# Binding a loop-rich surface of PncC with a helical minibinder

A surface built mostly from loops poses an awkward chemical problem. Where glycine, proline and threonine are abundant, there are few large side chains to enclose, and any polar group that a binder covers must give up its contact with water. The site considered here is such a surface, on the bacterial nicotinamide-nucleotide amidohydrolase PncC.

The target sequence is: MPEHPLAREVYAVFTARGLTLATAESCTGGLIGHLVTTVPGSSEYYLGGVIAYSNRVKESWLGVPAEILRTVGAVSRECAEAMARGARERFGTDYAVATTGIAGPGGATPTKPVGLVYVACAGPHGVTVEEHRFAGTRWENIQHAAEAALRLLLRAVGE

The starting design, a helical minibinder of 93 residues, is: GLSEEEAIYLANLAGVLREVAVAEGLKDPAKLYQELWKIVEEAVKKGEKFEVAKEKLYKKVDEYYKAQGLPKMDREEVEKLLQIELKEAENQQ

Structure prediction before any mutation:
């Protein structure tokens, strides 16, 4: 079974530098954790994650403030930031990545289209959030979101 | 114009229409969705009547289907799938 090249690259960087990683996934449904764990030896750096598929889980397991969920919603820059920060704090890792978005076909709101995804990376120097608008099917959007999170992670670590 | 519930319905309908179109072999589904989303945005902004906006979405799909020689989309099937998605949206994010 082929490893994803981004997951192989994350493994190489994290093990060489002795860094640790956690994940907080909503729209990706656990795909980031899956990709990471396909690489043998990933337990050296990957502690685990939360699949925060509901707002209740975002609040209780990741500490996302209820005010964010009530006002700007789960699919927002603010929620992605809180998810990543929460995972980093709760797992005690050097880095954490988070995804929240609308893979489709449903889930859009009048201001948030299908394909809108926020990815966030929390590290020792803060949290970076990217807004993406993916144009694929549900499965393609999920894949692209997971890849975007890993790319953001690699950029954050390389800085 | 549009109630909040009607606007959410239209937004979800646009996504379901793209999904069904892909399943039925439509080429360039990303362009279709961009146009459907524009219809939703304009309807919300202008307070268009629900039935008018809904018909614009279906008409846009029909244009794409006709241009590519596809049979006419079954609106009843679309509505059935849409109800599933609307129920799931209420239970999630």
């Amino acid at each position: 079974m082929p490893e994803h090249p981004l997951a192989r690259e994350v493994y190489a960087v994290f093990t060489a530098r002795g860094l640790t990683l956690a994940t907080a996934e909503s729209c990706t449904g656990g795909l980031i954790g899956h990709l990471v764990t396909t690489v043998p030896g990933s337990s050296e750096y990957y502690l685990g994650g939360v699949i925060a598929y509901s707002n209740r889980v975002k609040e209780s397991w990741l500490g996302v403030p209820a005010e964010i969920l009530r006002t700007v919603g789960a699919v927002s820059r603010e929620c992605a930031e809180a998810m990543a920060r929460g995972a980093r704090e709760r797992f005690g890792t050097d880095y954490a990545v988070a995804t929240t978005g609308i893979a489709g076909p449903g889930g859009a709101t009048p201001t948030k289209p299908v394909g809108l995804v926020y990815v966030a990376c929390a590290g020792p120097h803060g949290v970076t959030v990217e807004e993406h608008r993916f144009a694929g099917t549900r499965w393609e959007n999920i894949q692209h979101a997971a890849e975007a999170a890993l790319r953001l992670l690699l950029r954050a670590v390389g800085e | 114009g549009l109630s909040e519930e009607e606007a959410i319905y239209l937004a979800n309908l646009a996504g379901v229409l793209r999904e069904v179109a892909v399943a039925e072999g439509l080429k360039d589904p990303a362009k279709l969705y961009q146009e459907l989303w524009k219809i939703v945005e304009e309807a919300v902004k202008k307070g268009e009547k629900f039935e008018v906006a809904k018909e614009k979405l279906y008409k846009k799909v029909d244009e794409y289907y006709k241009a590519q020689g596809l049979p006419k989309m079954d609106r009843e099937e679309v509505e059935k799938l849409l109800q599933i998605e609307l129920k799931e949206a209420e239970n999630q994010q």

All structures and binding effects described here come from computation rather than measurement. Each variant carries one or more substitutions in the binder and is compared with the baseline, meaning the best design up to that point.

## E19K

E19, in helix 1 of the binder, rests against target P105. Replacing it with lysine is predicted to disfavor binding, and the starting design remains the baseline. K19 still lies against the same proline, so the contacts do not explain the decline, although the reversal of charge may contribute.

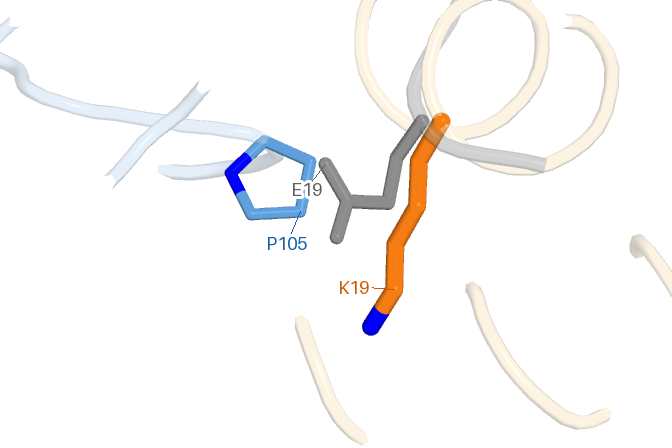
E19K beside target P105, with the old side chain in gray, the new one in orange and the target in blue. The close-ups each come from a single predicted structure, whose polar contacts are dashed; the text goes by what most predictions agree on, which may be fewer bonds.

## I8L+A11Y

Also in helix 1, I8 contacts target P110, while A11 sits against target A108 and T109. Our model suggests that I8L+A11Y greatly hinders recognition of the target. L8 only grazes target A108 and T109, and Y11 now meets target P110. Binder A7 loses that proline, and binder R18 loses its hydrogen bond to the target A135 backbone and its packing against G136. The bulky tyrosine may displace the helix, but the effects of the two substitutions cannot be separated.

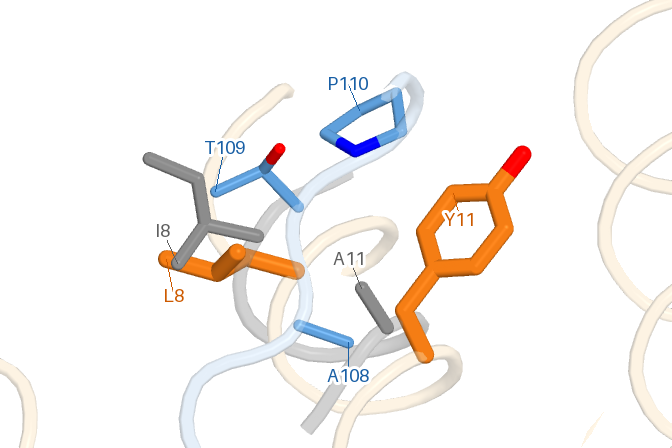
I8L+A11Y with target A108, T109 and P110.

## A7L+W37F

Binder A7 touches target P110, and W37, in helix 2, lies along the target loop from P110 to P113. Against the baseline, A7L+W37F is predicted to bind far more weakly. No reliable bound arrangement emerges, so there are no new contacts to interpret. Crowding at position 7 and a smaller aromatic surface at position 37 are both possible causes.

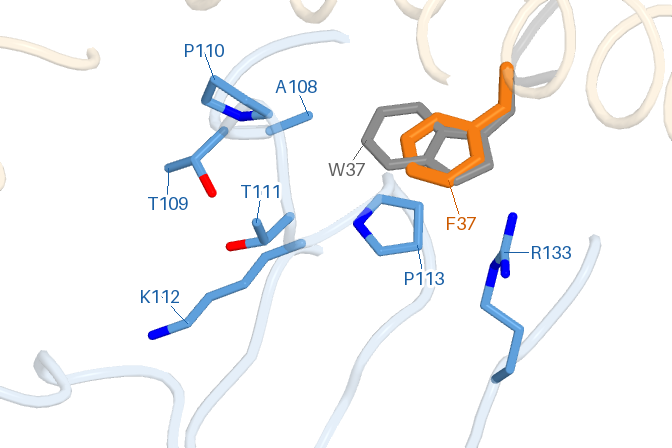
W37F from A7L+W37F, overlaid on the baseline pose, with target A108 to P113 and R133.

## Y33D

Y33, in helix 2, lies against target P113 and V114 and hydrogen bonds to the V114 backbone. The Y33D variant is thought to leave the binder about as able to bind as before, and it is not carried forward. D33 forms a salt bridge with target R133 and contacts A135. Helix 1 adjusts as well: binder N12, V16 and R18 gain packing against target A108, P105 and A135, respectively, while binder A11 loses target T109 and R18 loses its hydrogen bond to target A135. The new interactions plausibly compensate for those given up.

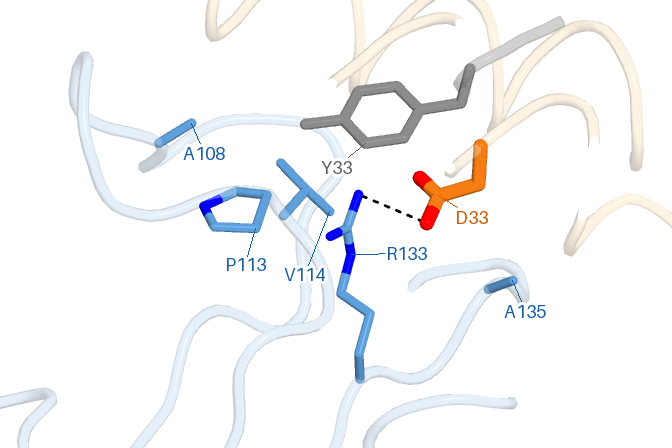
Y33D with target A108, P113, V114, R133 and A135.

## I8E

The binder is changed by I8E, which puts a carboxylate in place of the hydrocarbon resting on target P110. What follows is a large predicted impairment of binding. E8 makes only marginal contact with the proline, suggesting that a useful nonpolar contact is lost with no polar interaction to replace it.

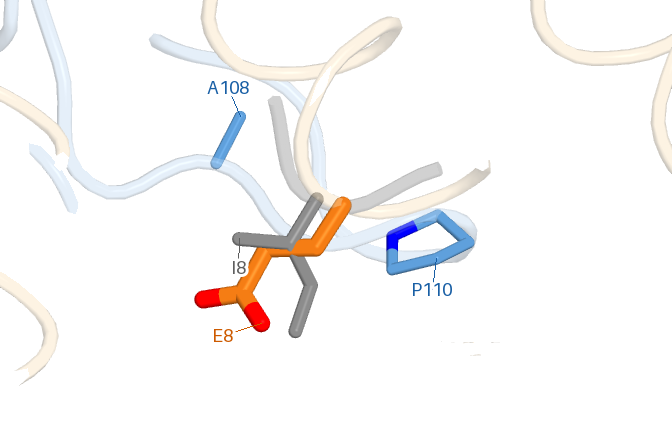
I8E with target A108 and P110.

## A30V

A30, in helix 2, just reaches target A135. The modelled grip of the A30V variant on the target loosens sharply. V30 makes fuller contact with A135, but binder Y33 loses its packing against target V114. The branched side chain may hold helix 2 away from the target, gaining a local contact at the expense of the surrounding fit.

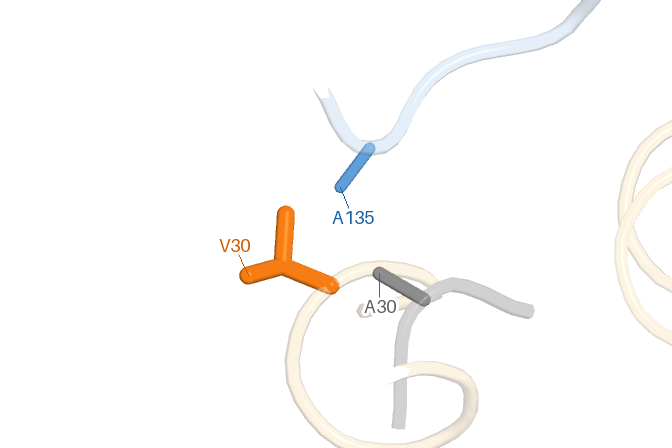
A30V beside target A135.

## I8E+W37Y

In the baseline, still the starting design, I8 rests on target P110 and W37 spans target P110 to P113 without hydrogen bonding to it. I8E+W37Y within the binding region is predicted to favor binding, and this variant becomes the baseline.

Y37 hydrogen bonds to the target backbone at T109, P110, T111 and K112, and lies against T109, P110 and P113. E8 only brushes target A108 and P110. Binder V44 gains contact with target P110 as binder A7 loses it, and binder Y33 loses target P113. Because I8E alone is strongly unfavorable, the comparison points to W37Y as the source of the gain, at least alongside E8. Tyrosine probably suits this loop because its ring can cover the prolines while its hydroxyl, both a donor and an acceptor, engages the main chain.

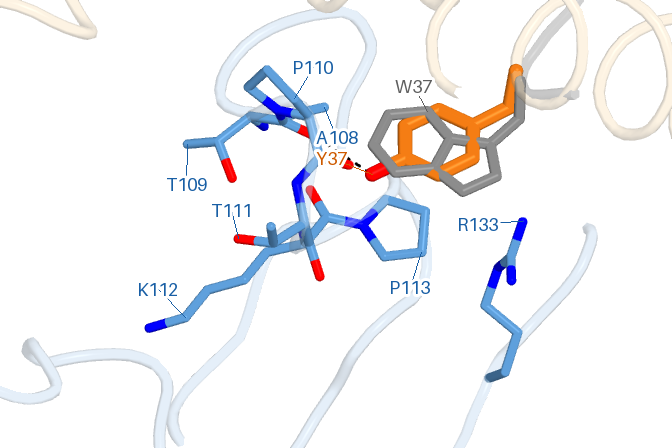
W37Y from I8E+W37Y, with target A108 to P113 and R133.

## V16M+Y37Q

V16, in helix 1, lightly touches target P105, while Y37 packs and hydrogen bonds along target T109 to P113. Our model suggests that V16M+Y37Q severely hinders recognition, and it cannot place the variant on the target with confidence. Glutamine can form hydrogen bonds but lacks a rigid ring to position them, which may matter here. A contribution from M16 cannot be excluded.

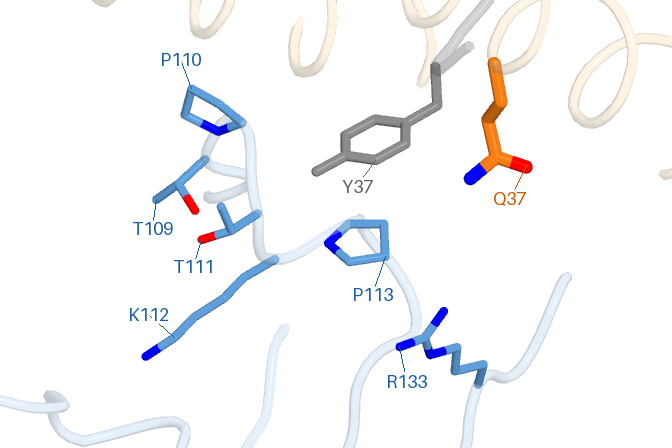
Y37Q from V16M+Y37Q, with target T109 to P113 and R133.

## V16L

V16L adds one carbon to the binder side chain at the edge of target P105. Relative to the baseline, computed binding is much weaker. L16 still scarcely reaches the proline, and binder E85 loses both its packing and its backbone hydrogen bond at target G106. Leucine therefore seems to disturb a nearby part of the interface while adding nothing of its own.

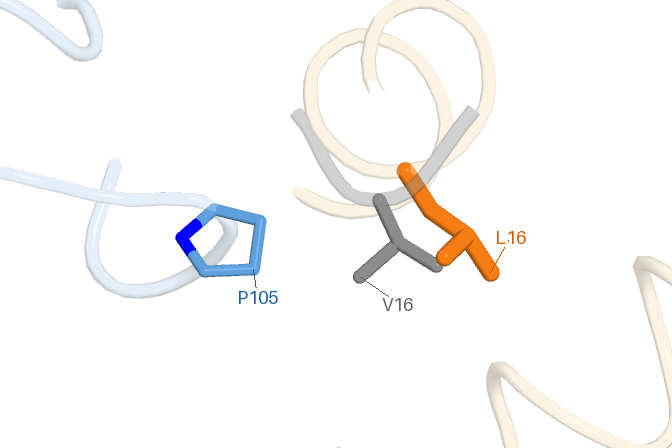
V16L beside target P105.

## Y33K

In this baseline, binder Y33 contacts target V114 and hydrogen bonds to its backbone. Y33K is expected to leave the binder far less able to bind. The complex is too uncertain for contacts to be assigned. Since aspartate at this position can pair with target R133, lysine may be repelled by that arginine, in addition to forfeiting the tyrosine's interactions.

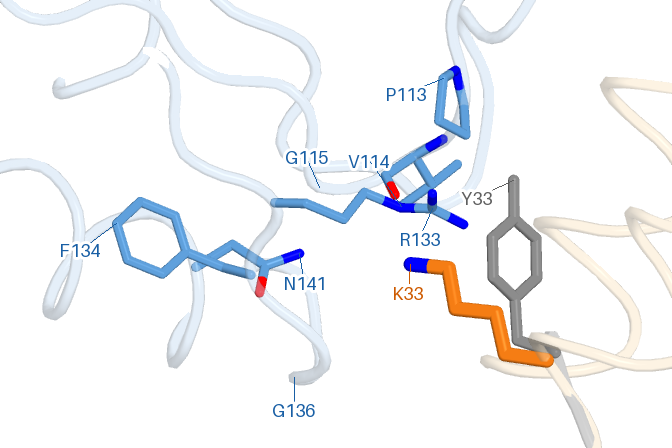
Y33K overlaid on the baseline pose, with target residues including P113, V114 and R133.

## N12K+Q92P

The binder is changed by N12K+Q92P. N12, in helix 1, hydrogen bonds to the backbone of target G107 and A108, and Q92, in helix 4, has a backbone hydrogen bond with target N55. The predicted consequence is a severe impairment of binding, with no dependable bound structure. Lysine cannot reproduce the geometry of asparagine's short amide, and proline removes a backbone donor and tends to disrupt helices. Either or both could be responsible.

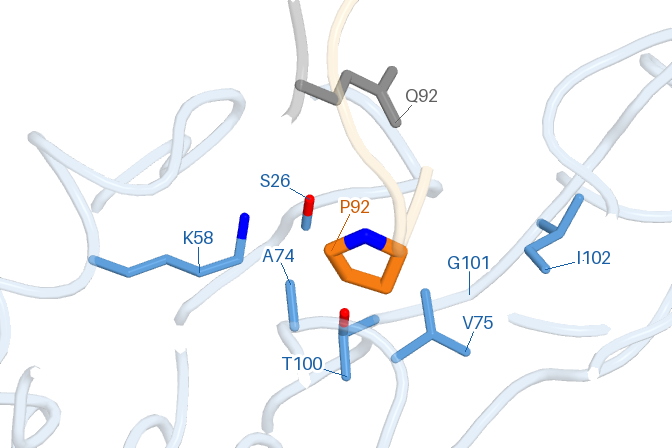
Q92P from N12K+Q92P, overlaid on the baseline pose, with target residues including S26, K58 and T100 to I102.

## E85D

E85, in helix 4, lies against target P105 and G106 and hydrogen bonds to the G106 backbone. The predicted grip of the E85D variant loosens. D85 still touches G106 but loses the hydrogen bond and the proline contact. As the charge is unchanged, the likely cause is the shorter reach of aspartate, which has one methylene fewer.

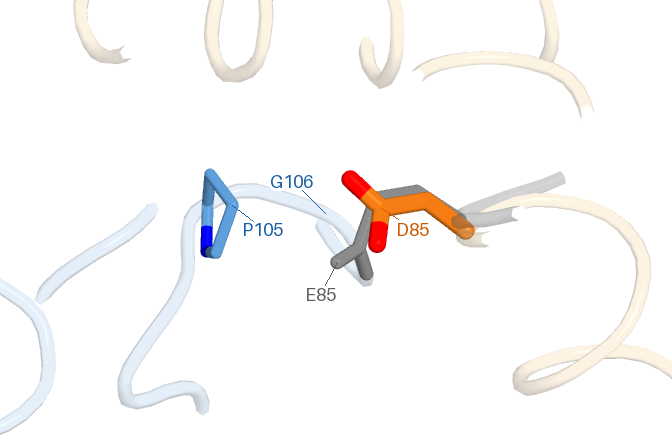
E85D with target P105 and G106.

## E8D

Binder E8 makes only glancing contact with target A108 and P110. Shortening it to aspartate is predicted to favor binding, and D8 is carried forward with Y37 as the new baseline. D8 itself merely skims target A108, T109 and P110, but binder Y33 regains target P113 and binder V40 comes to rest on target P110. The benefit thus appears indirect: the shorter acid may allow helix 2 to settle more closely against the loop.

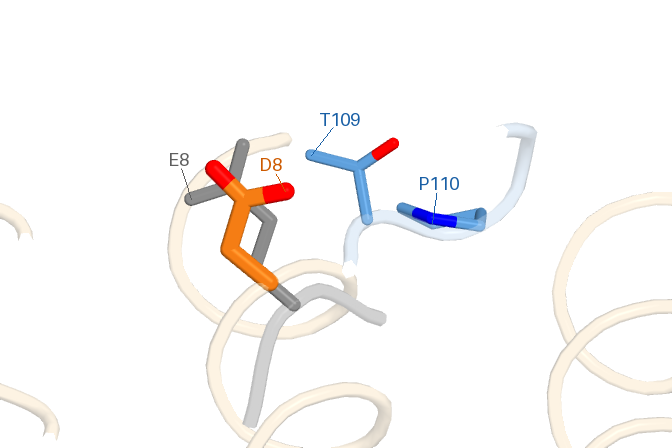
E8D with target T109 and P110.

## V16W

V16W places a large indole where valine only grazes target P105. Our model suggests that this hinders recognition of the target. W16 does pack against the proline, but binder Y33, Y37 and V40 lose their packing against target P113, K112 and P110, respectively. As with leucine, enlarging position 16 seems to cost contacts elsewhere. Size is not the whole explanation, however, since leucine incurs the larger penalty against its own baseline.

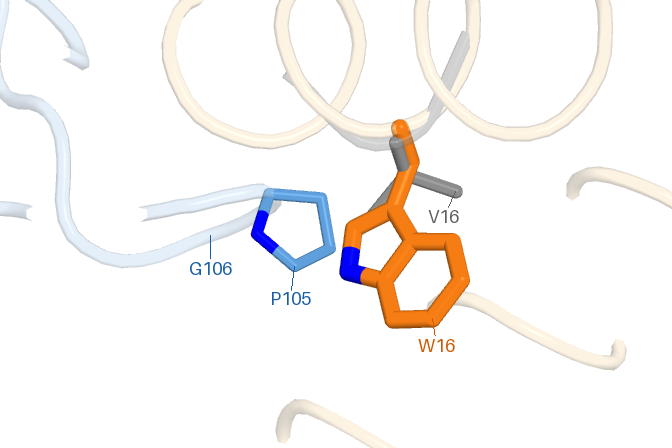
V16W with target P105 and G106.

## E85D in the D8 background

With D8 in place, binder E85 still lies against target P105 and G106, though without the earlier hydrogen bond. Compared with this baseline, E85D is predicted to bind far more weakly. D85 hardly reaches either residue. Binder N12 gains contact with target G106, but binder Y37 and V40 lose their packing against target K112 and P110. The decline in both backgrounds suggests that glutamate's length matters even where no hydrogen bond is modelled.

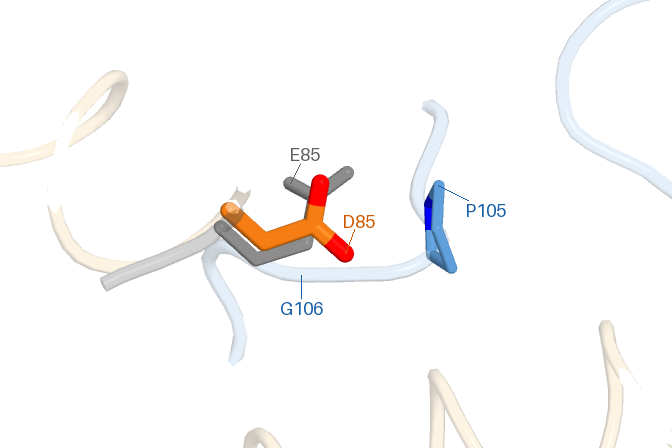
E85D in the D8 background, with target P105 and G106.

## Y33R

Binder Y33 now covers target P113 and V114 and retains its hydrogen bond to the V114 backbone. The Y33R variant is expected to be much less able to bind, and its position on the target is unresolved. The result parallels Y33K and supports the inference that positive charge is poorly tolerated near target R133.

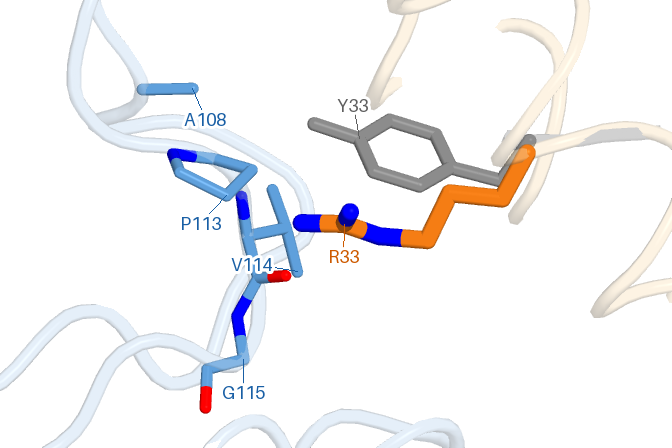
Y33R overlaid on the baseline pose, with target A108, P113, V114 and G115.

## Y37S

The binder is changed by Y37S, at the residue that hydrogen bonds to the target backbone from T109 to K112 and rests against T109, P110, K112 and P113. What follows is a large computed impairment, with no trustworthy placement of the binder. Serine keeps a hydroxyl but holds it close to the helix, so it probably can neither reach the target backbone nor replace the ring's packing.

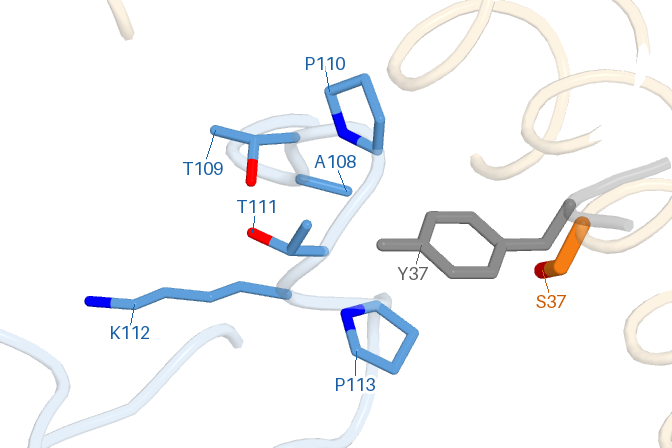
Y37S with target A108 to P113.

## D8Q+Y33R

Binder D8 lightly touches target A108 to P110, while Y33 engages target P113 and V114. The modelled grip of the D8Q+Y33R variant loosens greatly, and no well-defined complex is obtained. Y33R alone is enough to produce such a decline, so little can be inferred about D8Q except that it does not offset it.

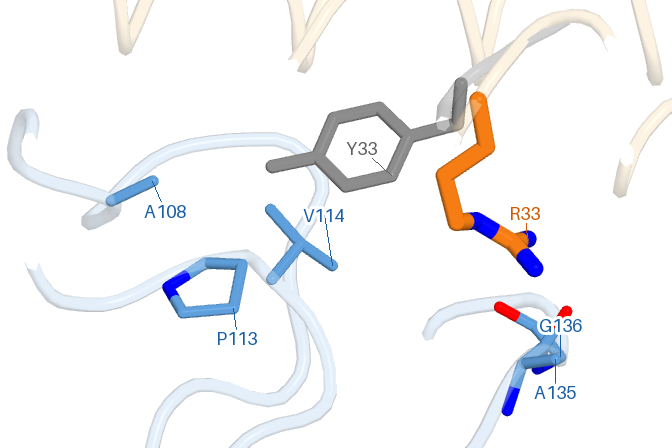
Y33R from D8Q+Y33R, overlaid on the baseline pose, with target A108, P113, V114, A135 and G136.

## The resulting design and what the site asks of a binder

The best design overall carries I8D+W37Y relative to the start. It is predicted to bind better than the starting design, and its interface is modelled with confidence.

Its sequence is: GLSEEEADYLANLAGVLREVAVAEGLKDPAKLYQELYKIVEEAVKKGEKFEVAKEKLYKKVDEYYKAQGLPKMDREEVEKLLQIELKEAENQQ

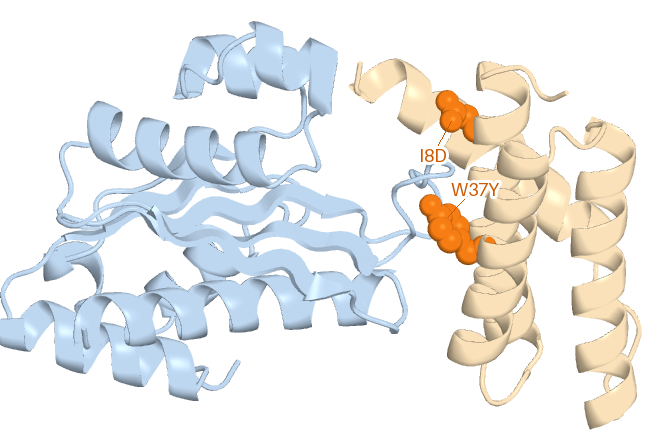
The whole final complex, with the target in pale blue, the binder in pale orange and the side chains of I8D+W37Y as orange spheres.

The predictions favor a binder that covers the prolines of the target loop from P105 to V114 while hydrogen bonding to its backbone. Tyrosine at binder position 37 does both, and it appears to need the ring as well as the hydroxyl. Binder A7, V40 and V44 add nonpolar contact around target P110. At binder position 33, tyrosine engages target P113 and V114. Aspartate is a comparable alternative in the starting background, where it pairs with target R133, whereas lysine and arginine are strongly disfavored.

Around target P105, the predictions favor glutamate over lysine at binder position 19 and over the shorter aspartate at position 85. The modelled interface also retains binder A11 against target A108 and T109, together with hydrogen bonds from binder N12 to the backbone of target G107 and from binder R18 to that of target A135 and G136, although no variant isolates these residues. At binder position 8, aspartate is preferred to glutamate alongside Y37, but nothing shows that an acid is better there than the original isoleucine.

Added bulk at the margins of the interface is disfavored. Valine at binder position 16 and alanine at position 30 fare better than every larger replacement tried, probably because extra volume there unsettles the contacts that the binder already makes with the loop.